Interviewer: The target is the 2Fe-2S ferredoxin-type domain of Na(+)-translocating NADH-quinone reductase subunit F from Chlamydia felis.

Target sequence: CKLKINNDDSLTKTVDSGHSLLSSLLDSGIPIPSPCGGKATCKQCKVKIVKGADQPLETDRATFSKRQLEQGWRLSCQTKVQHDMNLEIEERY

Starting binder sequence: SNMSLEEIREKLSKFYDKEAVEAMIKEAEKSERAQMYLEWGAEHGGAYLEGIINALVDAPRPEAREVAKRLMKIIVEYIKRKQQ

The two are predicted to dock like this:
Amino acid sequence: CKLKINNDDSLTKTVDSGHSLLSSLLDSGIPIPSPCGGKATCKQCKVKIVKGADQPLETDRATFSKRQLEQGWRLSCQTKVQHDMNLEIEERY
Amino acid sequence: SNMSLEEIREKLSKFYDKEAVEAMIKEAEKSERAQMYLEWGAEHGGAYLEGIINALVDAPRPEAREVAKRLMKIIVEYIKRKQQ
């Protein structure tokens, strides 16, 4: 699967499917905060999936407003990589 | 990498004992991935480091999983020492 990041082809990452988006981004050298270790309790692993977002999970609905969900906001630790995605990731919080 | 190994050692020593920090530095000397993860932890704190290591145990690439497992072992051994 290809993850295109911040509309920048030089940041495109090729990752195997079936792993969390969080672990795939960390593996690719992209720091995403996750003090809870991917348990969806800290709510810090936020990414915006501008293309390829799946239906929100209950953890996403508990974290984001309806407008944010429509824009593609998701918790990356709860998102499984199953197809290509275009992401927007904020540099450094 | 923006941080020297000496800077990483200094910052990590705020969160872990000497035995754990030296083991982490040895991993960073062998692996650019280990150095990158430890630098992220040094910048953001021990809970950040432990969180990303937990997430990386199931990462796509075996190289990332192996580094995460070695760092996890160091942290688990540190925790066991502090429980005694």
């Amino acid at each position: 699967c290809k993850l295109k990041i911040n509309n920048d082809d030089s940041l495109t990452k090729t990752v195997d499917s079936g792993h969390s988006l969080l672990s795939s981004l960390l593996d690719s050298g992209i720091p995403i905060p996750s003090p809870c270790g991917g348990k969806a309790t800290c709510k810090q692993c936020k990414v915006k999936i501008v293309k390829g977002a799946d239906q929100p999970l209950e953890t996403d609905r508990a974290t984001f407003s309806k407008r944010q969900l429509e824009q593609g906001w998701r918790l990356s630790c709860q998102t499984k990589v199953q197809h290509d995605m275009n992401l927007e990731i904020e540099e450094r919080y | 990498s923006n941080m020297s190994l000496e800077e990483i050692r200094e910052k990590l020593s705020k969160f872990y004992d000497k035995e754990a920090v030296e083991a982490m530095i040895k991993e960073a000397e062998k692996s650019e991935r280990a150095q990158m993860y430890l630098e992220w932890g040094a910048e953001h704190g021990g809970a950040y480091l432990e969180g990303i290591i937990n997430a990386l145990v199931d990462a796509p690439r075996p190289e990332a999983r192996e580094v995460a497992k070695r760092l996890m072992k160091i942290i688990v051994e540190y925790i066991k020492r502090k429980q005694q």

Designer: All structures and binding effects here are computational inferences rather than observations.

Interviewer: Is the design with W40S, N54S and A55Y a better binder than the starting sequence, our first parent?

Designer: No, it is predicted to be far poorer. In the parent's helix 3, W40 lies against target G29, I30 and P31. In helix 4, A55 meets target L22 and N54 grazes target G37. The variant has no reliable pose. Losing the broad indole ring or crowding position 55 could each hurt, but this design cannot separate the causes.

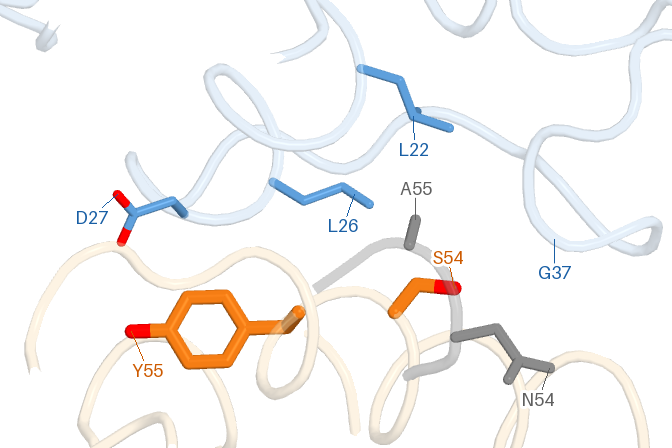
A55Y and N54S laid onto the parent's pose, with old side chains gray, new ones orange and target L22, L26, D27 and G37 blue. The close-ups each come from a single predicted structure, whose polar contacts are dashed; a bond that most other predictions lack is treated as absent in the text.

Interviewer: Compare the Y48W, G51F and A59L design with the parent. Which binds more tightly?

Designer: The parent, by a wide predicted margin. Its Y48 rests on target P33, G51 skims target S34, P35 and G37, and loop residue A59 touches target D27. Every replacement is larger and the placement becomes uncertain, so crowding somewhere is plausible.

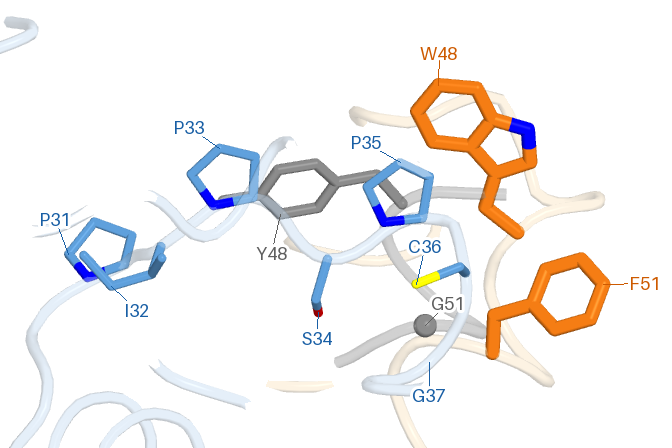
G51F and Y48W beside target P31 through G37.

Interviewer: If the binder carried P60T, would binding get stronger?

Designer: No, it is expected to weaken sharply. P60, in the loop after helix 4, fits against target H19, S24 and D27. With threonine, no dependable pose emerges. Proline's ring restricts the backbone, so it probably shapes the loop as well as supplying contact surface.

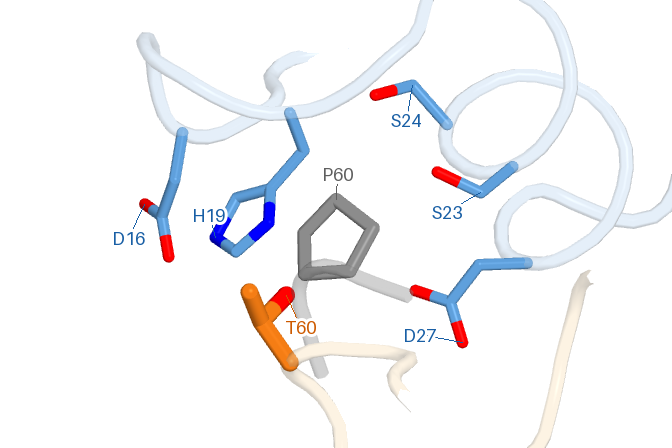
P60T near target H19, S23, S24 and D27.

Interviewer: Is the A55S design a better binder than the parent?

Designer: No, it is predicted to be poorer. Alanine's methyl group sits against target L22, whereas the serine version has no trustworthy placement. A hydroxyl beside leucine may give up water without finding a hydrogen-bond partner.

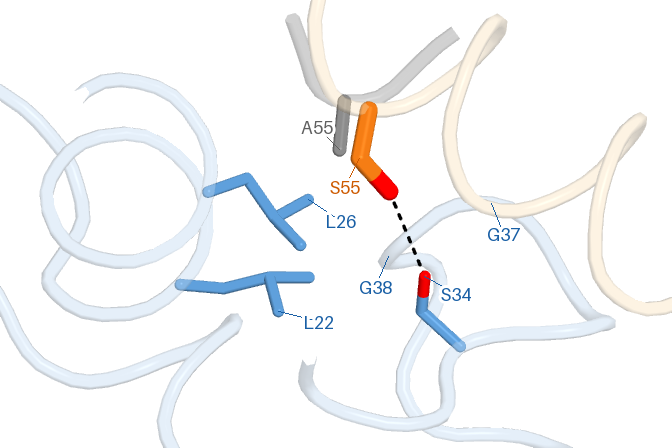
A55S near target L22, L26 and G37.

Interviewer: Which binds more tightly, the parent or a design with W40I, I52M and L56F?

Designer: The parent is strongly favored in the prediction. Besides W40's contact with target G29 to P31, the parent has I52 against target L26, and L56 against target L26 and D27. The replacements stay hydrophobic, yet the pose becomes unreliable. That suggests shape matters, though no single substitution can be blamed.

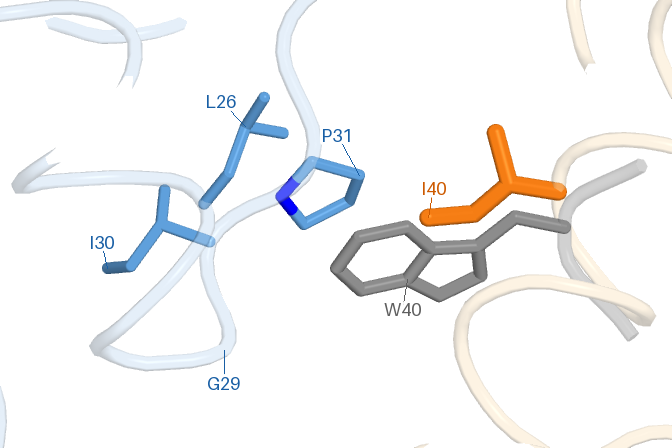
W40I beside target L26, G29, I30 and P31.

Interviewer: Would I52T strengthen binding?

Designer: Yes, the computed gain is large, and this becomes the parent. T52 keeps isoleucine's contact with target L26, and binder W40 now reaches L26 too. Threonine is also branched next to the backbone but is smaller, which may let the tryptophan settle closer.

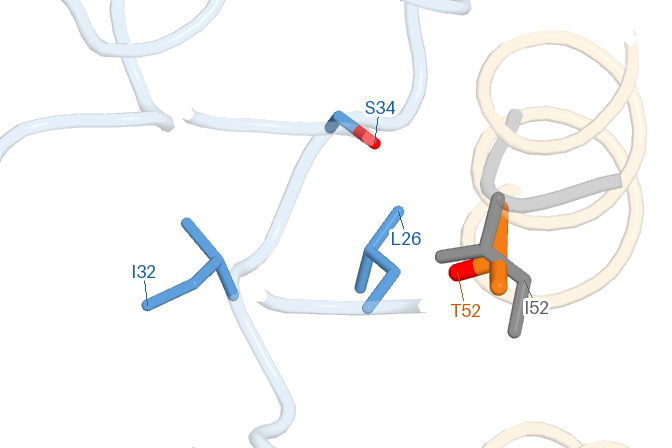
I52T near target L26, I32 and S34.

Interviewer: Is the design with M36F, A47G and P60A better than this parent?

Designer: No, it is modelled as a far poorer binder. In the parent, M36 in helix 3 covers target G29, A47 in helix 4 brushes target P35, and P60 meets target H19, S24 and D27. The variant cannot be placed with confidence. Removing the proline is a suspect, given P60T, but the other substitutions may contribute.

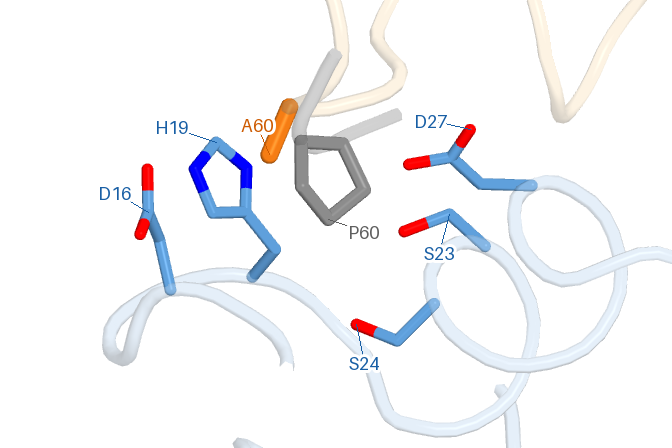
P60A laid onto the parent's pose, near target H19, S24 and D27.

Interviewer: Compare A55Y alone with the parent. Which binds more tightly?

Designer: The parent, by far, in the prediction. Alanine's contact with target L22 gives way to an uncertain pose. Tyrosine is probably too large here. Together with A55S, this suggests the position needs something both small and nonpolar.

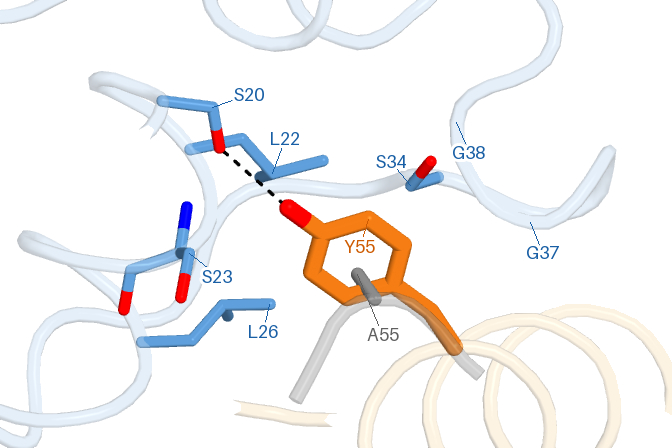
A55Y near target L22, S23, L26 and G37.

Interviewer: If the binder carried G46P, would binding get stronger?

Designer: Yes, it is predicted to strengthen, and P46 is carried forward. Neither residue at this helix 4 position touches the target consistently, so contacts don't explain the gain. Replacing flexible glycine with proline might stiffen the beginning of the helix.

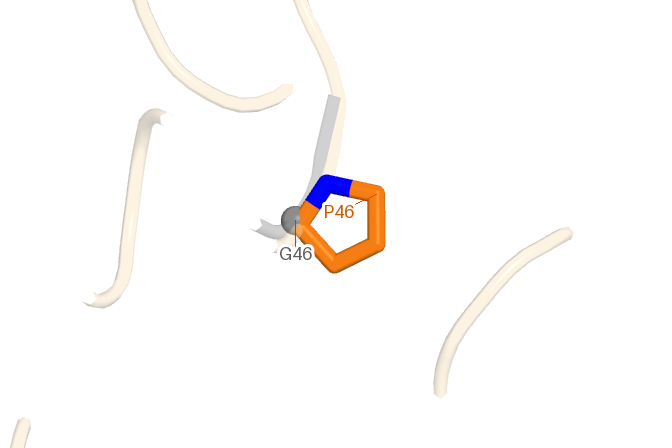
G46P, with no target residue close enough to draw.

Interviewer: Is the S13E design a better binder than the parent?

Designer: No, they are predicted to be on par, so the parent stays. Position 13 in helix 1 has no lasting target contact as serine or glutamate. Binder H44 newly touches target Y93, without evident benefit.

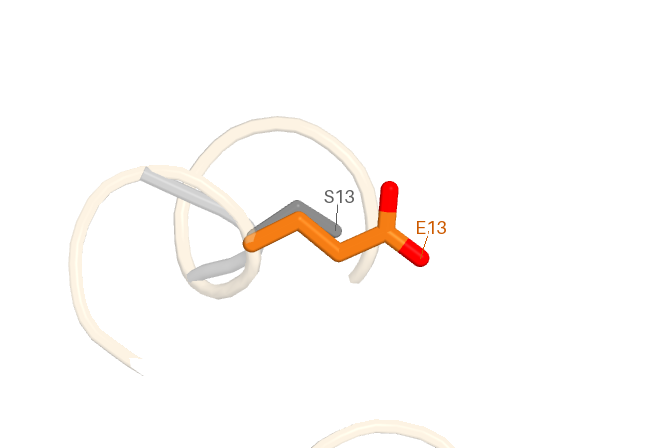
S13E, with no target residue close enough to draw.

Interviewer: Which binds more tightly, the parent or a design combining S13E, A20S and V57L?

Designer: The variant is predicted to, and all three substitutions enter the parent. These positions, in helices 1, 2 and 4, make no steady target contact before or after. However, binder N54 now sits against target G37 and hydrogen-bonds to its backbone, perhaps through a small shift in the fold. S13E alone made little difference, but that doesn't establish which substitution or combination helps.

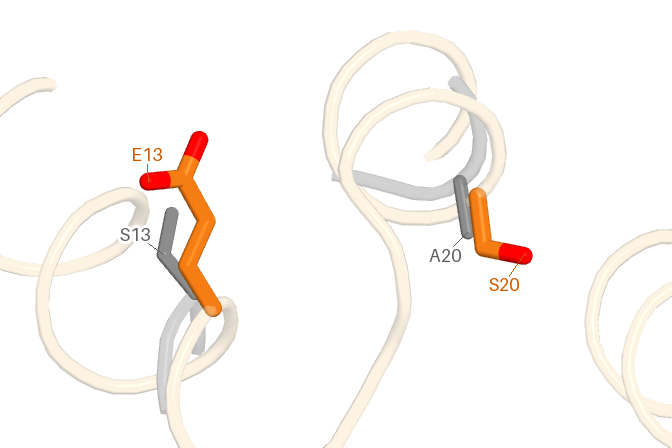
S13E and A20S, with no target residue close enough to draw.

Interviewer: Would G51A strengthen binding?

Designer: No, it is expected to weaken greatly. G51 only skims target S34, P35 and G37, yet adding a methyl group leaves no reliable pose. Having no side chain probably lets helix 4 approach this target loop closely.

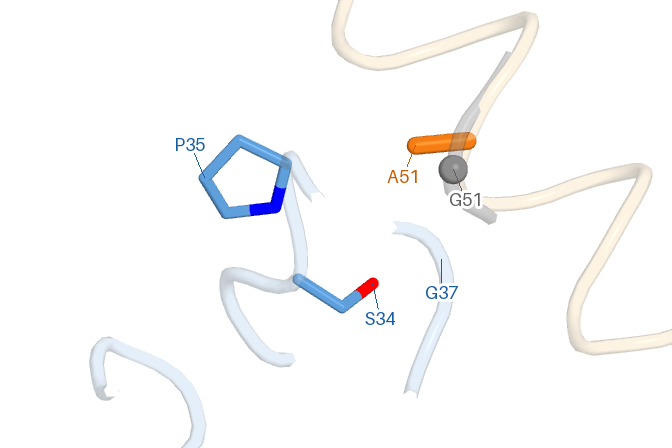
G51A beside target S34, P35 and G37.

Interviewer: Is the R61N design a better binder than the parent?

Designer: No, it is computed to be far poorer. The parent's loop residue R61 lies against target D27, forms a salt bridge with it and hydrogen-bonds to the backbone of target T14. Its own backbone also bonds to D27, and only that bond survives with asparagine. The shorter, neutral side chain apparently lacks the necessary reach and charge.

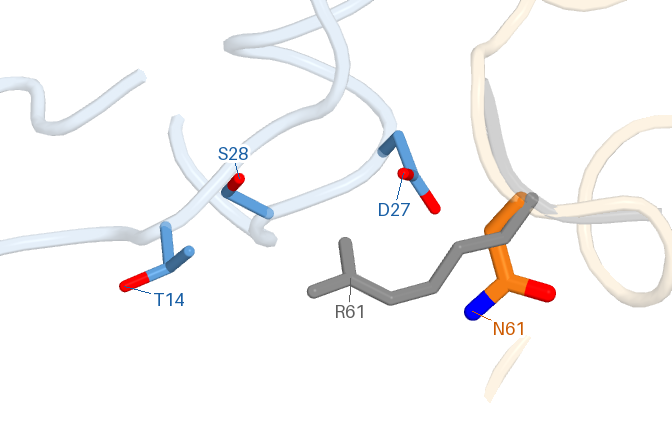
R61N near target T14, D27 and S28.

Interviewer: Compare the E43V, T52Y and R61K design with the parent. Which binds more tightly?

Designer: The prediction favors the parent. Position 43 in helix 3 has no steady contact either way. Y52 keeps target L26 and adds P31, while binder Y48 gains contact with target P35 and a hydrogen bond to Q44. K61 still touches target D27 and keeps the backbone bond, but loses the salt bridge and the bond to target T14. Binder A64 also leaves D27. Those losses may outweigh the gains, though the substitutions aren't separated.

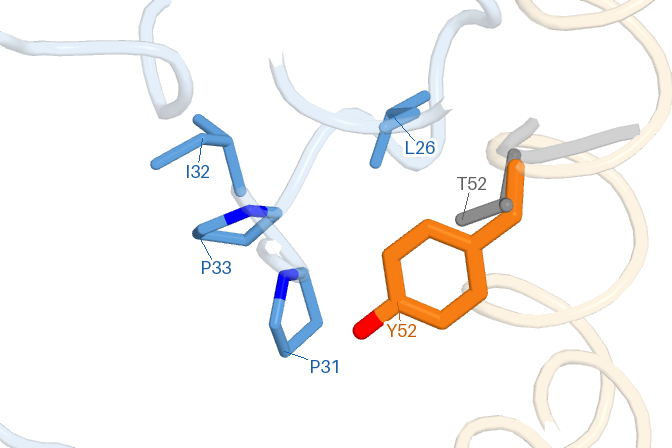
T52Y near target L26, P31, I32 and P33.

Interviewer: If the binder carried G51N, would binding get stronger?

Designer: No, a large drop is predicted. Glycine's light contact with target S34, P35 and G37 again gives way to an uncertain placement. Asparagine can form hydrogen bonds, but as with alanine, there seems to be no room.

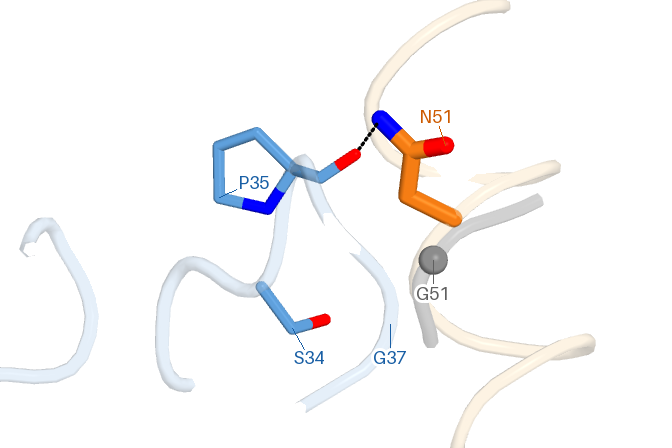
G51N beside target S34, P35 and G37.

Interviewer: Is the design with Y37H, G51N and A59R a better binder than the parent?

Designer: No, it is predicted to be far poorer. In the parent, Y37 in helix 3 grazes target L26 and D27, A59 touches D27, and G51 faces the target's S34 to G37 loop. The variant has no dependable pose. Arginine near aspartate sounds attractive, but G51N is damaging by itself, so we learn little about the other substitutions.

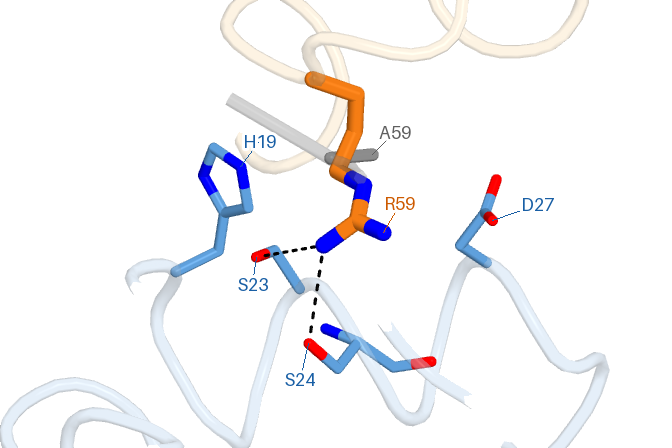
A59R near target H19, S23, S24 and D27.

Interviewer: Which design is best overall?

Designer: The one carrying S13E, A20S, G46P, I52T and V57L. It is predicted to bind far better than the start, with a confidently modelled interface.

Final sequence: SNMSLEEIREKLEKFYDKESVEAMIKEAEKSERAQMYLEWGAEHGPAYLEGTINALLDAPRPEAREVAKRLMKIIVEYIKRKQQ

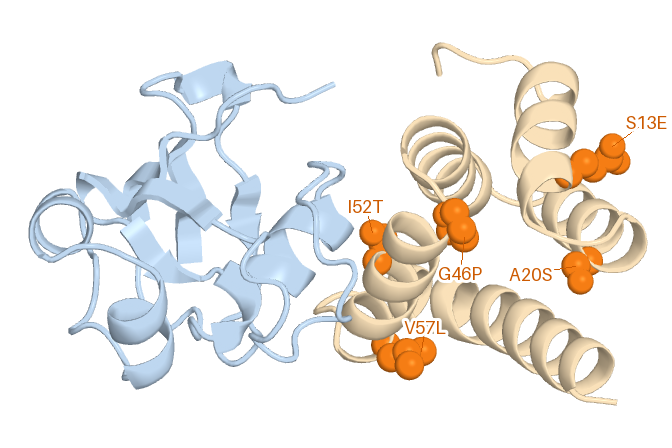
The final complex, with the target pale blue, the binder pale orange and side chains that differ from the start as orange spheres.

Interviewer: What does this target want from a binder?

Designer: The predictions favor a close fit around target L26 and D27. Binder W40, T52 and L56 cover L26, with compact threonine preferred to isoleucine at 52. Binder R33 and R61 form salt bridges with D27, and arginine at 61 also reaches the backbone of target T14. Binder P60 fits against target H19, S24 and D27, while the backbone of binder D58 bonds to H19.

Along helix 4, they favor small, nonpolar A55 against target L22, glycine at 51 beside the target loop, and N54 bonding to target G37. Binder M36, W40 and Y48 cover the target's G29 to P33 stretch, although none of them is varied alone. Substitutions outside the interface, such as G46P, can also help.

They argue against a side chain at 51, bulk or polarity at 55, replacing P60, and giving up arginine's reach and charge at 61.